# A nanobody against the UPF0235 protein NIDE3568, mutation by mutation

A loop glutamate, where side chains from the nanobody's CDR2 and CDR3 converged, was the most distinctive residue of this site on the bacterial UPF0235 protein NIDE3568. All structures and outcomes described here were computed, and none was measured in an experiment.

Target sequence: MREPQATEREQAVRATSEGVTISVHVQPKASRSECAGLHGHAVKIRIAAPPADGAANAELCRFLARCCEVPLSAVHILSGAGSRQKRVLVKGRTAEQVRAQLHLE

Starting nanobody: QWQLVESGGGLVQAGGSLRLSCTASGRVSSRIRMGWYRQTAGNEREWVAYITSGGYTRYADSVKGRFTISRDNAKNTVYLQMNSLKPEDTAVYYCAANGPGRPSFRTEEDIDSWGQGTPVTVSS

Predicted starting complex, target first:
């Protein structure tokens, strides 16, 4: 069924020539890091780190590397380093794999 | 939270096949991953395979091409079809499950529930 959520999944997790980009909405200061599903056209991710000084960014990359089963070196924040809305590149996976590993299928 | 009950283990000759099953009961979320770990004596549990609620599967390199995981969501049951078994596959096999709040099925610390374990012995 063609639902708004299907379009949102495709916009949130997109294949590119360099890998898969993920649009992320970060919720910092969580008790643990977890994927909380879609939030608009982004994946909401709770992060067990304070919002400041790159701690949330470092934990986000570690968390996504674990979810996607790739080395940390395969995960890069492309934009939004100082923002709750970020674009993250994951190398070594397809968009379908990333959607499954983030529980978006 | 979930109770996992395994079955299907036993003794088999090398080259043979076994099928393990694991049924989840309790408050089973539609977004859980289920799969299998195995453990030989004196070693850590090692991940074997998992399947997501949507049917995405992953396998350890040591079993790729020989083992197939599948899932019957109506019965909350996963199956591990183990073909071309080798003596190196001898282990206690544990069903495992985790929910969407865990990043990985491949990290033992991220597993929410374990089955009791079912022994598999592959004789040469």
């Amino acid at each position: 069924m063609r639902e708004p959520q299907a379009t949102e999944r495709e916009q949130a997790v997109r294949a590119t020539s360099e890998g898969v980009t993920i649009s992320v909405h970060v919720q910092p200061k969580a008790s643990r890091s977890e994927c909380a599903g879609l939030h608009g056209h982004a994946v909401k991710i709770r992060i067990a780190a304070p919002p400041a000084d790159g701690a949330a960014n470092a934990e986000l990359c570690r968390f996504l590397a674990r979810c996607c089963e790739v080395p940390l070196s395969a995960v890069h924040i492309l934009s939004g380093a100082g923002s709750r809305q970020k674009r993250v590149l994951v190398k070594g996976r397809t968009a379908e794999q990333v959607r499954a590993q983030l529980h978006l299928e | 939270q979930w109770q996992l009950v395994e079955s299907g283990g036993g003794l088999v000759q090398a080259g043979g096949s076994l099928r393990l099953s694991c049924t989840a009961s309790g408050r089973v979320s539609s977004r859980i991953r289920m799969g299998w770990y195995r453990q030989t004596a004196g070693n850590e549990r090692e991940w074997v395979a998992y399947i997501t609620s949507g049917g995405y599967t992953r396998y350890a390199d040591s079993v790729k091409g020989r083992f197939t995981i599948s899932r019957d969501n109506a019965k909350n049951t996963v199956y591990l079809q183990m073909n071309s078994l080798k003596p190196e596959d001898t282990a206690v096999y544990y069903c495992a499950a985790n929910g969407p709040g865990r990043p990985s099925f491949r990290t033992e610390e991220d597993i929410d529930s374990w089955g009791q374990g079912t022994p598999v012995t592959v004789s040469s």

That glutamate, Glu69, formed salt bridges with the binder's Arg58 and Arg106 and a hydrogen bond with its Tyr50. On one target helix, Phe63 and Arg66 supported binder Pro103, with Arg66 also pairing with binder Asp110. On another, Gln97, Ala100 and Gln101 lay under binder Tyr56. In the target's tail, His103 touched binder Arg33 and Pro100, while Glu105 hydrogen-bonded to CDR2.

A script chose the mutations, applying each set to the best design so far, the incumbent.

## Trial 1: Pro100Tyr/Asp110Glu

Pro100Tyr/Asp110Glu gave a large predicted loss against the starting design. The variant could not be placed reliably on the target, leaving no new contacts to read. Replacing the proline beside target His103 may have reshaped CDR3, or the longer acid may have suited target Arg66 poorly.

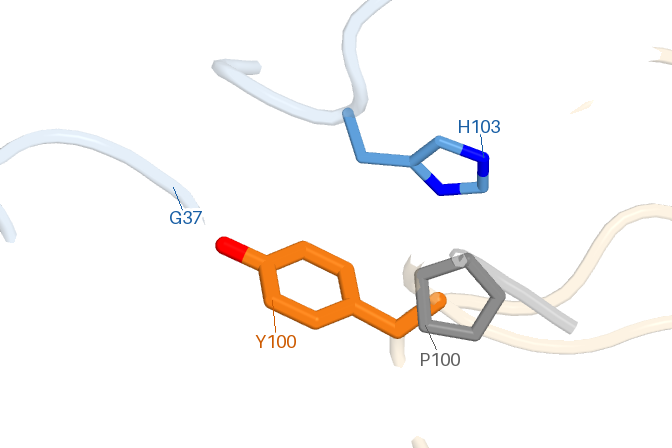
Pro100Tyr near target Gly37 and His103, with the old side chain gray, the new one orange and target residues blue. Here and below, any dashes link polar atoms that lie close in one sampled model; a bond that most other predictions lack is treated as absent in the text.

## Trial 2: Arg33Lys/Asn98Leu

Arg33Lys/Asn98Leu produced a predicted gain and became the incumbent. Lys33 kept the arginine's contact with target His103 and added hydrogen bonds to the side chain and backbone of target Gln101. Residue 98 had no lasting target contact in either form.

Elsewhere, binder Pro100 left His103, but Tyr50 bonded to target Gln101, Arg102 settled against target Arg32, and Gly101 made a main-chain hydrogen bond with target Cys35. The shorter lysine plausibly fitted better, although Leu98 could have helped by reshaping CDR3.

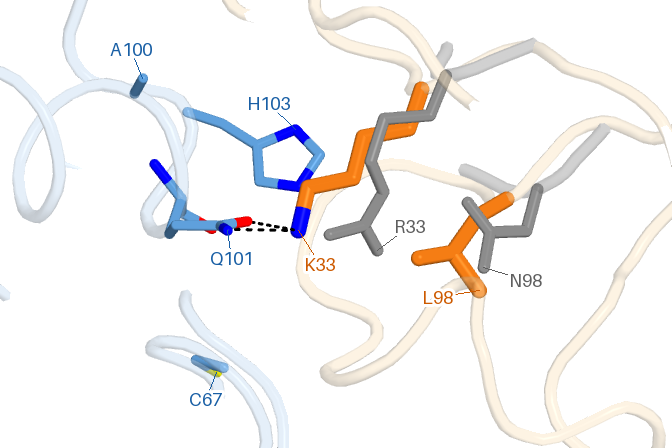
Arg33Lys/Asn98Leu with target Cys67, Ala100, Gln101 and His103.

## Trial 3: Gly101Met

Gly101Met came out as a predicted loss. The methionine rested against target Glu34, but the glycine's main-chain bond to target Cys35 was gone. A side chain here probably hindered the loop's close approach to the target strand.

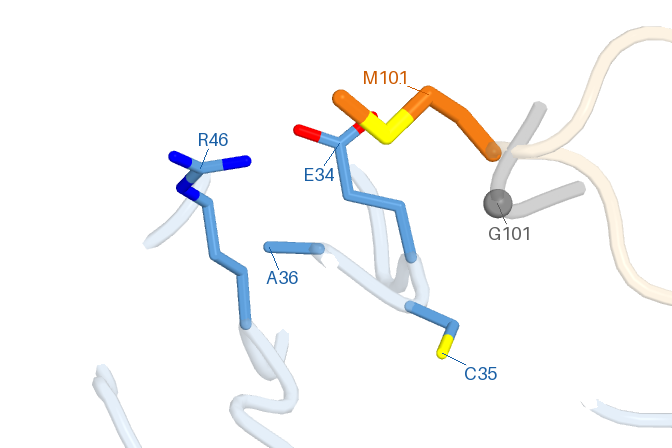
Gly101Met beside target Glu34, Cys35, Ala36 and Arg46.

## Trial 4: Ser104Ile/Arg106Leu

Ser104Ile/Arg106Leu led to a predicted loss. Where serine had only grazed target Arg66, isoleucine lay against Phe63, Arg66 and Cys67, and binder Pro103 shifted from Arg66 to Cys67. Leu106 still touched target Glu69 but could not form the arginine's salt bridge. The lost charge pair may have outweighed the added packing.

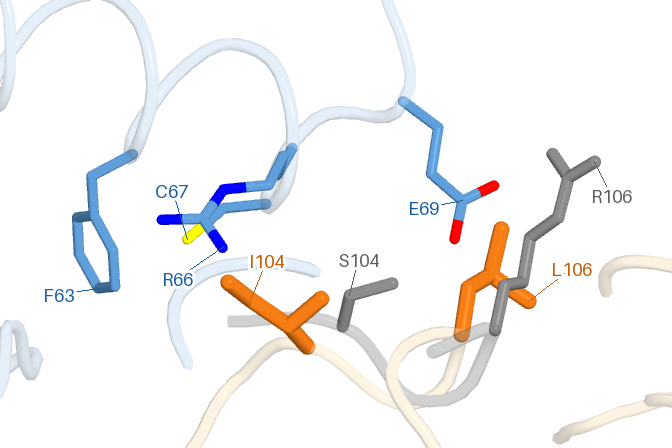
Ser104Ile/Arg106Leu with target Phe63, Arg66, Cys67 and Glu69.

## Trial 5: Gly101Glu/Pro103Tyr

Gly101Glu/Pro103Tyr left the prediction essentially unchanged, and the incumbent stayed. Tyr103 gave up the proline's contact with target Arg66 but spread across Glu34, Cys35, Phe63, Cys67, Leu102 and His103, hydrogen-bonding to the Cys35 backbone. Meanwhile, Glu101 lost the glycine's bond to that backbone and brought a negative charge close to Glu34, and binder Lys33 lost its packing. A useful aromatic and an unfavorable acid may have cancelled.

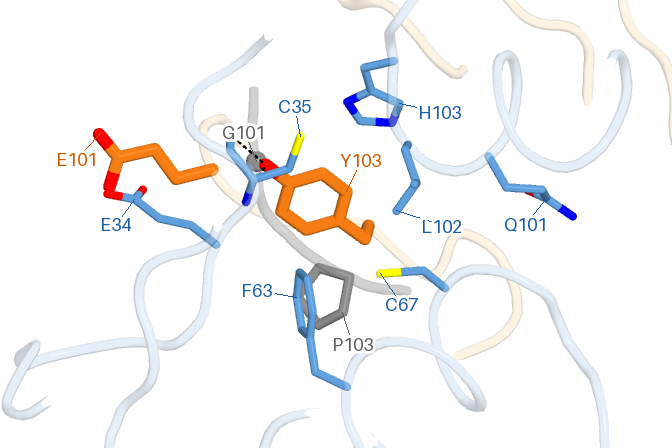
Gly101Glu/Pro103Tyr among target Glu34, Cys35, Phe63, Cys67 and His103.

## Trial 6: Gly54Tyr/Arg106Asn

With Gly54Tyr/Arg106Asn came a large predicted loss, and no trustworthy model of the complex. In the incumbent, the Gly54 backbone bonded to target Glu105 and Arg106 paired with target Glu69. Tyrosine may have strained the CDR2 turn, and a short, neutral asparagine could not supply a salt bridge, but their effects could not be separated.

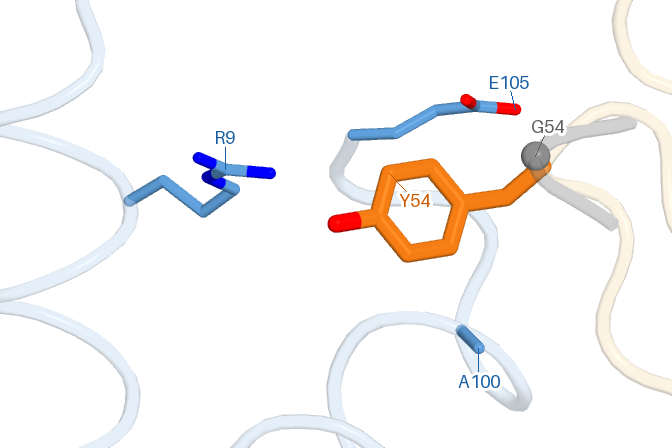
Gly54Tyr near target Arg9, Ala100 and Glu105.

## Trial 7: Tyr56Gln

Tyr56Gln alone caused a large predicted loss. The tyrosine had covered target Gln97, Ala100 and Gln101. Glutamine found a hydrogen bond to the backbone of target Glu96 but no longer lay against Gln101. This helix face seemed to favor a broad ring over a flexible polar group.

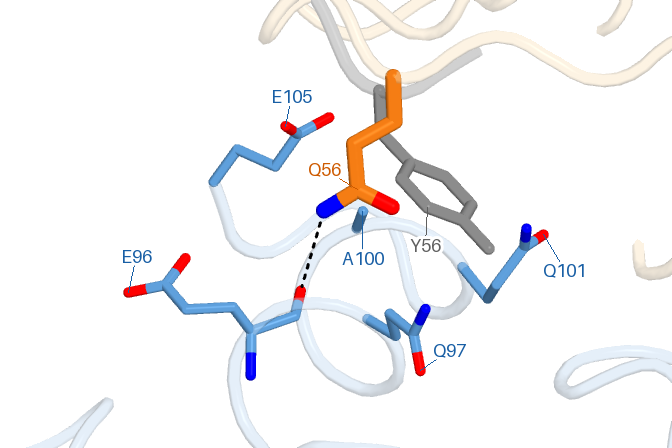
Tyr56Gln against target Glu96, Gln97, Ala100 and Gln101.

## Trial 8: Gly101Leu

The result of Gly101Leu was a predicted loss. Like methionine, leucine touched target Glu34 and gave up the main-chain bond to target Cys35. Hydrophobic bulk beside a glutamate was apparently a poor exchange for glycine's close fit.

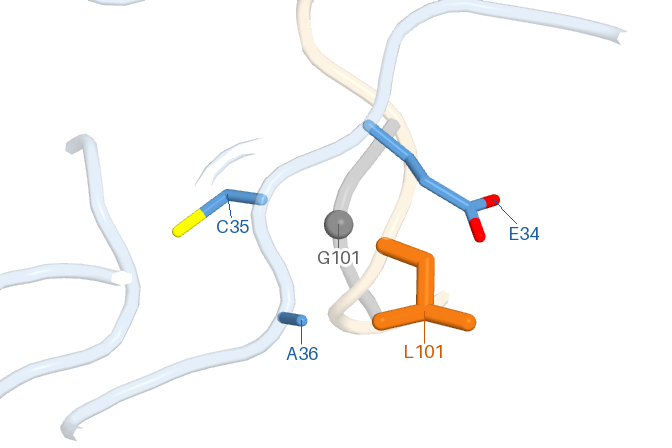
Gly101Leu beside target Glu34, Cys35 and Ala36.

## Trial 9: Arg31Ser/Thr52Tyr

Arg31Ser/Thr52Tyr brought a large predicted loss, with the binder's placement left uncertain. Arg31 had bonded to target His103 through its backbone, which serine could in principle also do. Thr52 had sat against target Ala100 and bonded to target Glu105. Crowding by the much larger tyrosine was a plausible cause, though it was not tested alone.

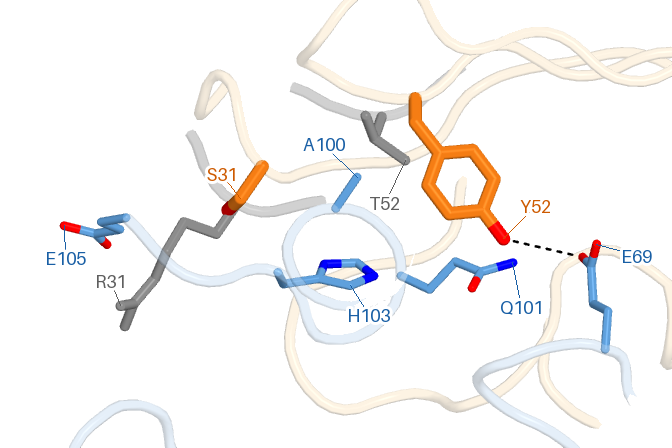
Arg31Ser/Thr52Tyr with target Glu69, Ala100, Gln101, His103 and Glu105.

## Trial 10: Ser53Lys/Thr107Asp

Ser53Lys/Thr107Asp yielded a predicted gain, and both mutations joined Arg33Lys/Asn98Leu in the incumbent. Thr107 had hardly reached target Arg66, whereas aspartate formed a salt bridge with it. Residue 53 only brushed target Glu105 before and after. Binder Arg102 also gained a bond to the backbone of target Ser33, and Ile32 met target His103 as Arg31 let go. The new charge pair was the likeliest explanation, though Lys53 may have contributed.

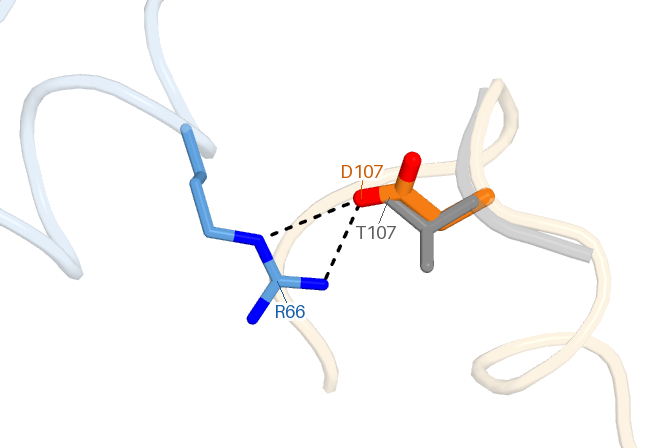
Thr107Asp next to target Arg66.

## Trial 11: Arg106Phe

For Arg106Phe, the predicted loss was large. The ring still lay against target Glu69, but the salt bridge disappeared, as did a hydrogen bond from binder Lys33 to target Gln101. With position 106 now changed on its own, the result suggested that Glu69 needed a positive partner there and that contact alone was insufficient.

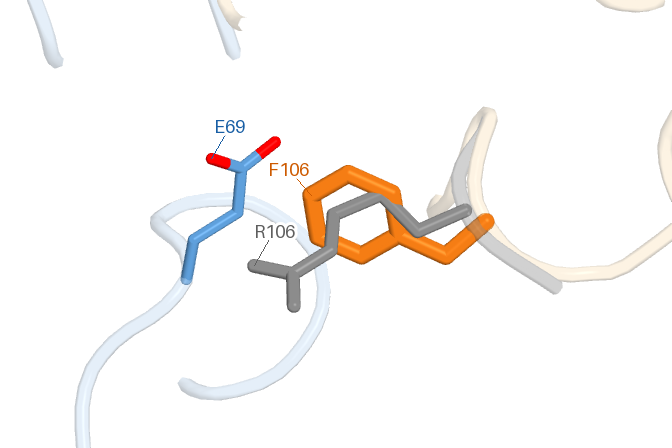
Arg106Phe next to target Glu69.

## Trial 12: Gly54Lys/Arg102Tyr

Gly54Lys/Arg102Tyr ended in a large predicted loss. Lys54 retained the backbone bond to target Glu105 and added packing there. Tyr102 removed a positive charge from near target Arg32 and Arg66, but lost the bond to target Ser33, and binder Lys33 lost a bond to target Gln101. Those bonds may have mattered more than the repulsion, or the CDR2 turn may have needed glycine.

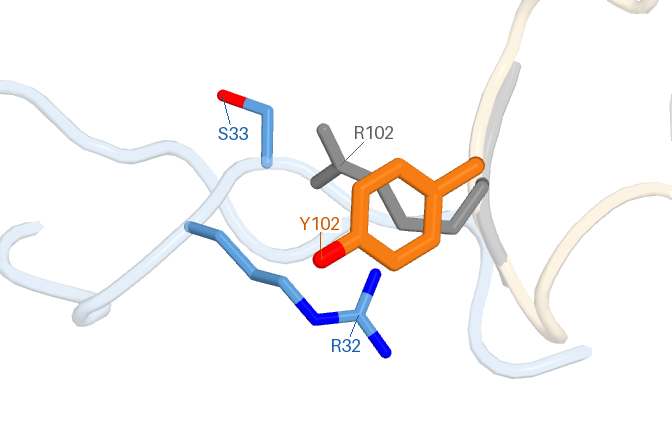
Arg102Tyr beside target Arg32 and Ser33.

## Trial 13: Leu98Phe/Asp107Glu

Leu98Phe/Asp107Glu registered a large predicted loss. Despite keeping its charge, residue 107 went from a salt bridge with target Arg66 to a glancing contact. Phe98 lost the leucine's faint touch on target His103. Packing by binder Ile32 and Lys33 was also lost, along with the bond from Gly101 to target Cys35, suggesting that one or both larger side chains had displaced the loops.

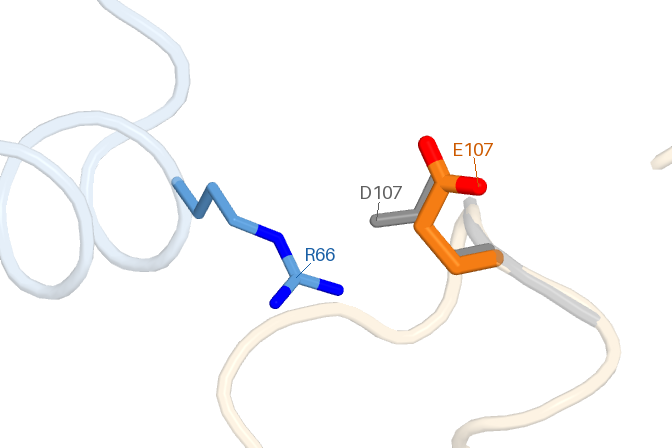
Asp107Glu next to target Arg66.

## Trial 14: Arg58Asn/Leu98Ile

Combining Arg58Asn/Leu98Ile gave a large predicted loss. Asn58 escaped the arginine's proximity to target Arg93 but reduced the salt bridge with target Glu69 to a hydrogen bond. Ile98 made no stable target contact. Binder Lys33 and Tyr56 no longer packed against target Gln101, and the bond to target Cys35 was lost. Weaker charge pairing or a shift at the base of CDR3 could have been responsible.

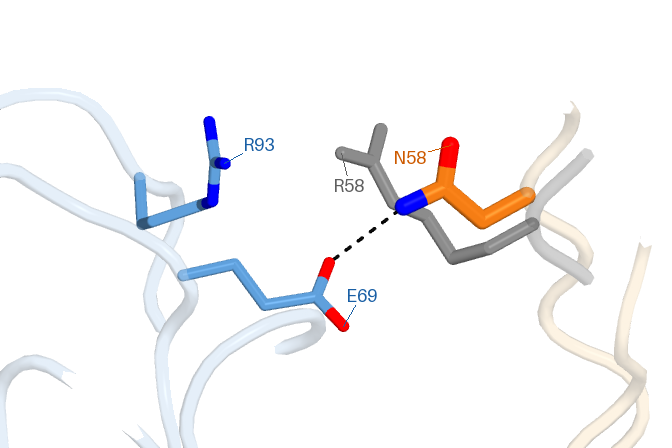
Arg58Asn with target Glu69 and Arg93.

## Trial 15: Ile32Ser

Ile32Ser delivered a predicted gain and was carried forward. Serine touched target His103 as isoleucine had, so its own contacts did not explain the result. Elsewhere, binder Thr52 settled against target Ala100, and the backbones of Lys53 and Arg102 bonded to target Glu105 and His103, respectively. The smaller residue may have let the target's tail seat more closely.

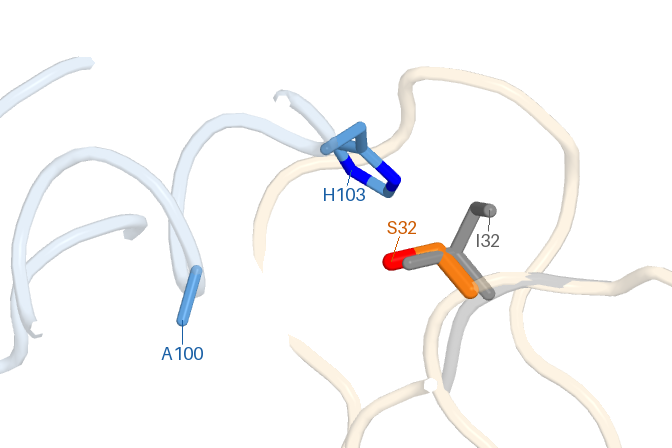
Ile32Ser near target Ala100 and His103.

## Trial 16: Ser32Asp/Gly101Ile

Ser32Asp/Gly101Ile showed a large predicted loss against the new incumbent. Asp32 added a hydrogen bond to target His103 but placed its charge near target Glu105. Ile101 touched target Glu34 and lacked the bond to Cys35, while binder Lys33 and Tyr50 lost bonds to target Gln101. Repulsion at the tail and crowding at the strand may both have contributed.

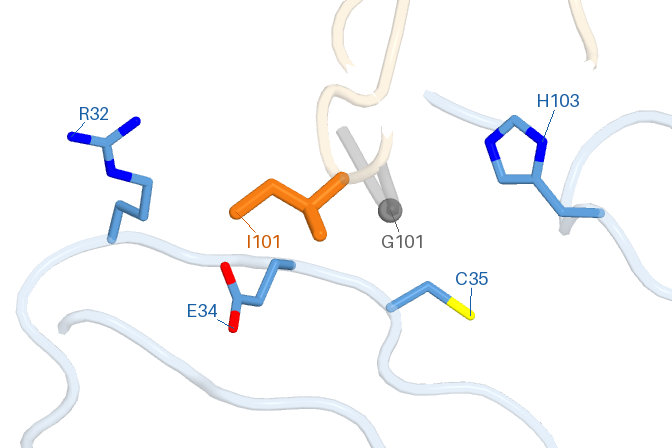
Gly101Ile among target Arg32, Glu34, Cys35 and His103.

## Trial 17: Tyr50Phe/Arg102Lys

Tyr50Phe/Arg102Lys resulted in a predicted loss. Phe50 stayed against target Glu69 but, lacking the hydroxyl, bonded to neither Glu69 nor Gln101. Lys102 remained near the like charge of target Arg32 while losing the arginine's packing there and its bonds to target Ser33 and His103. Both conservative swaps thus removed specific polar contacts, and either could have accounted for the loss.

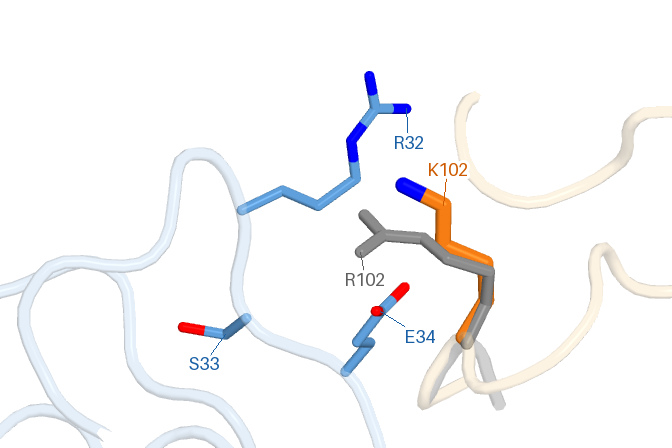
Arg102Lys beside target Arg32, Ser33 and Glu34.

## Trial 18: Gly101Ala

Gly101Ala was a predicted loss. Alanine touched target Glu34 and preserved the main-chain bond to target Cys35, yet neighboring binder Arg102 lost its bond to target Ser33. Breaking the Cys35 bond therefore could not explain every loss at this position. More likely, even a methyl group disturbed the loop's fit along the strand.

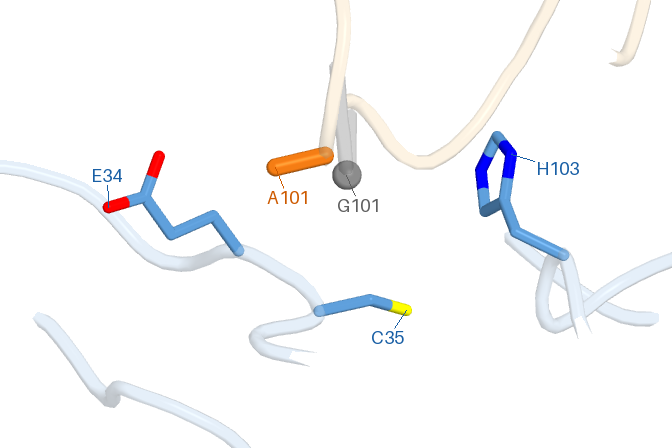
Gly101Ala with target Glu34, Cys35 and His103.

## Trial 19: Tyr50Thr/Ser104Gln

Tyr50Thr/Ser104Gln produced a large predicted loss. The short threonine lost the tyrosine's hold on target Glu69 and Gln101. Gln104 reached further than serine, bonding to the backbone of target Arg66 and lying against Glu69, but binder Arg106 lost its salt bridge. Removing the tyrosine or introducing the glutamine may have disrupted the arrangement around Glu69.

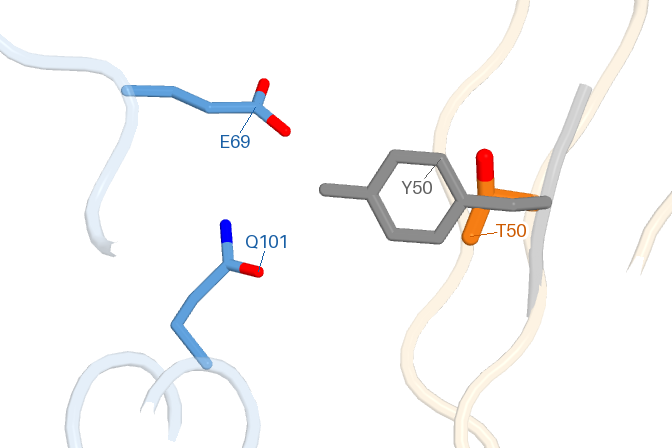
Tyr50Thr with target Glu69 and Gln101.

## The resulting design and what the predictions favored

The best design was the incumbent from trial 15, carrying Ile32Ser/Arg33Lys/Ser53Lys/Asn98Leu/Thr107Asp. It showed a large predicted gain over the start, with a confidently modelled interface.

Final nanobody: QWQLVESGGGLVQAGGSLRLSCTASGRVSSRSKMGWYRQTAGNEREWVAYITKGGYTRYADSVKGRFTISRDNAKNTVYLQMNSLKPEDTAVYYCAALGPGRPSFRDEEDIDSWGQGTPVTVSS

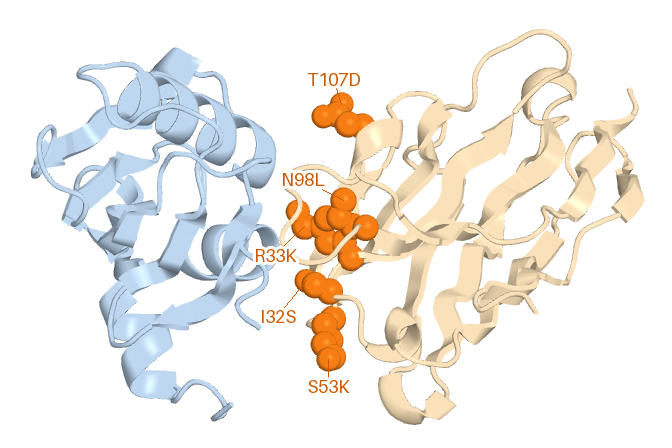
The whole final complex, with the target pale blue, the binder pale orange and side chains that differ from the start as orange spheres.

The predictions favored matching the target's charges locally. Target Glu69 was best served by binder Arg106 and Arg58 together with the Tyr50 hydroxyl, with the cleanest evidence for Arg106. Target Arg66 took acidic partners, namely binder Asp107, Glu109 and Asp110.

On the target's helices, they favored an aromatic ring at binder position 56, with Lys33 hydrogen-bonding to target Gln101 and Pro103 covering target Phe63, Arg66 and Cys67. Along the target's strand and tail, they favored small binder residues that allowed a close approach: Gly101 and Ser32, and less certainly Thr52 and Gly54. Binder Arg102 linked those regions despite the positive charge nearby. Lys53 and Leu98 arrived with other mutations, so their own value remained unresolved.

The changes to avoid, by these predictions, were adding a side chain at binder position 101, removing the ring at 56, neutralizing the partners of target Glu69, and probably adding bulk at 52 or 54. Extra packing did not produce a predicted gain when a salt bridge or the close fit along the strand was given up for it.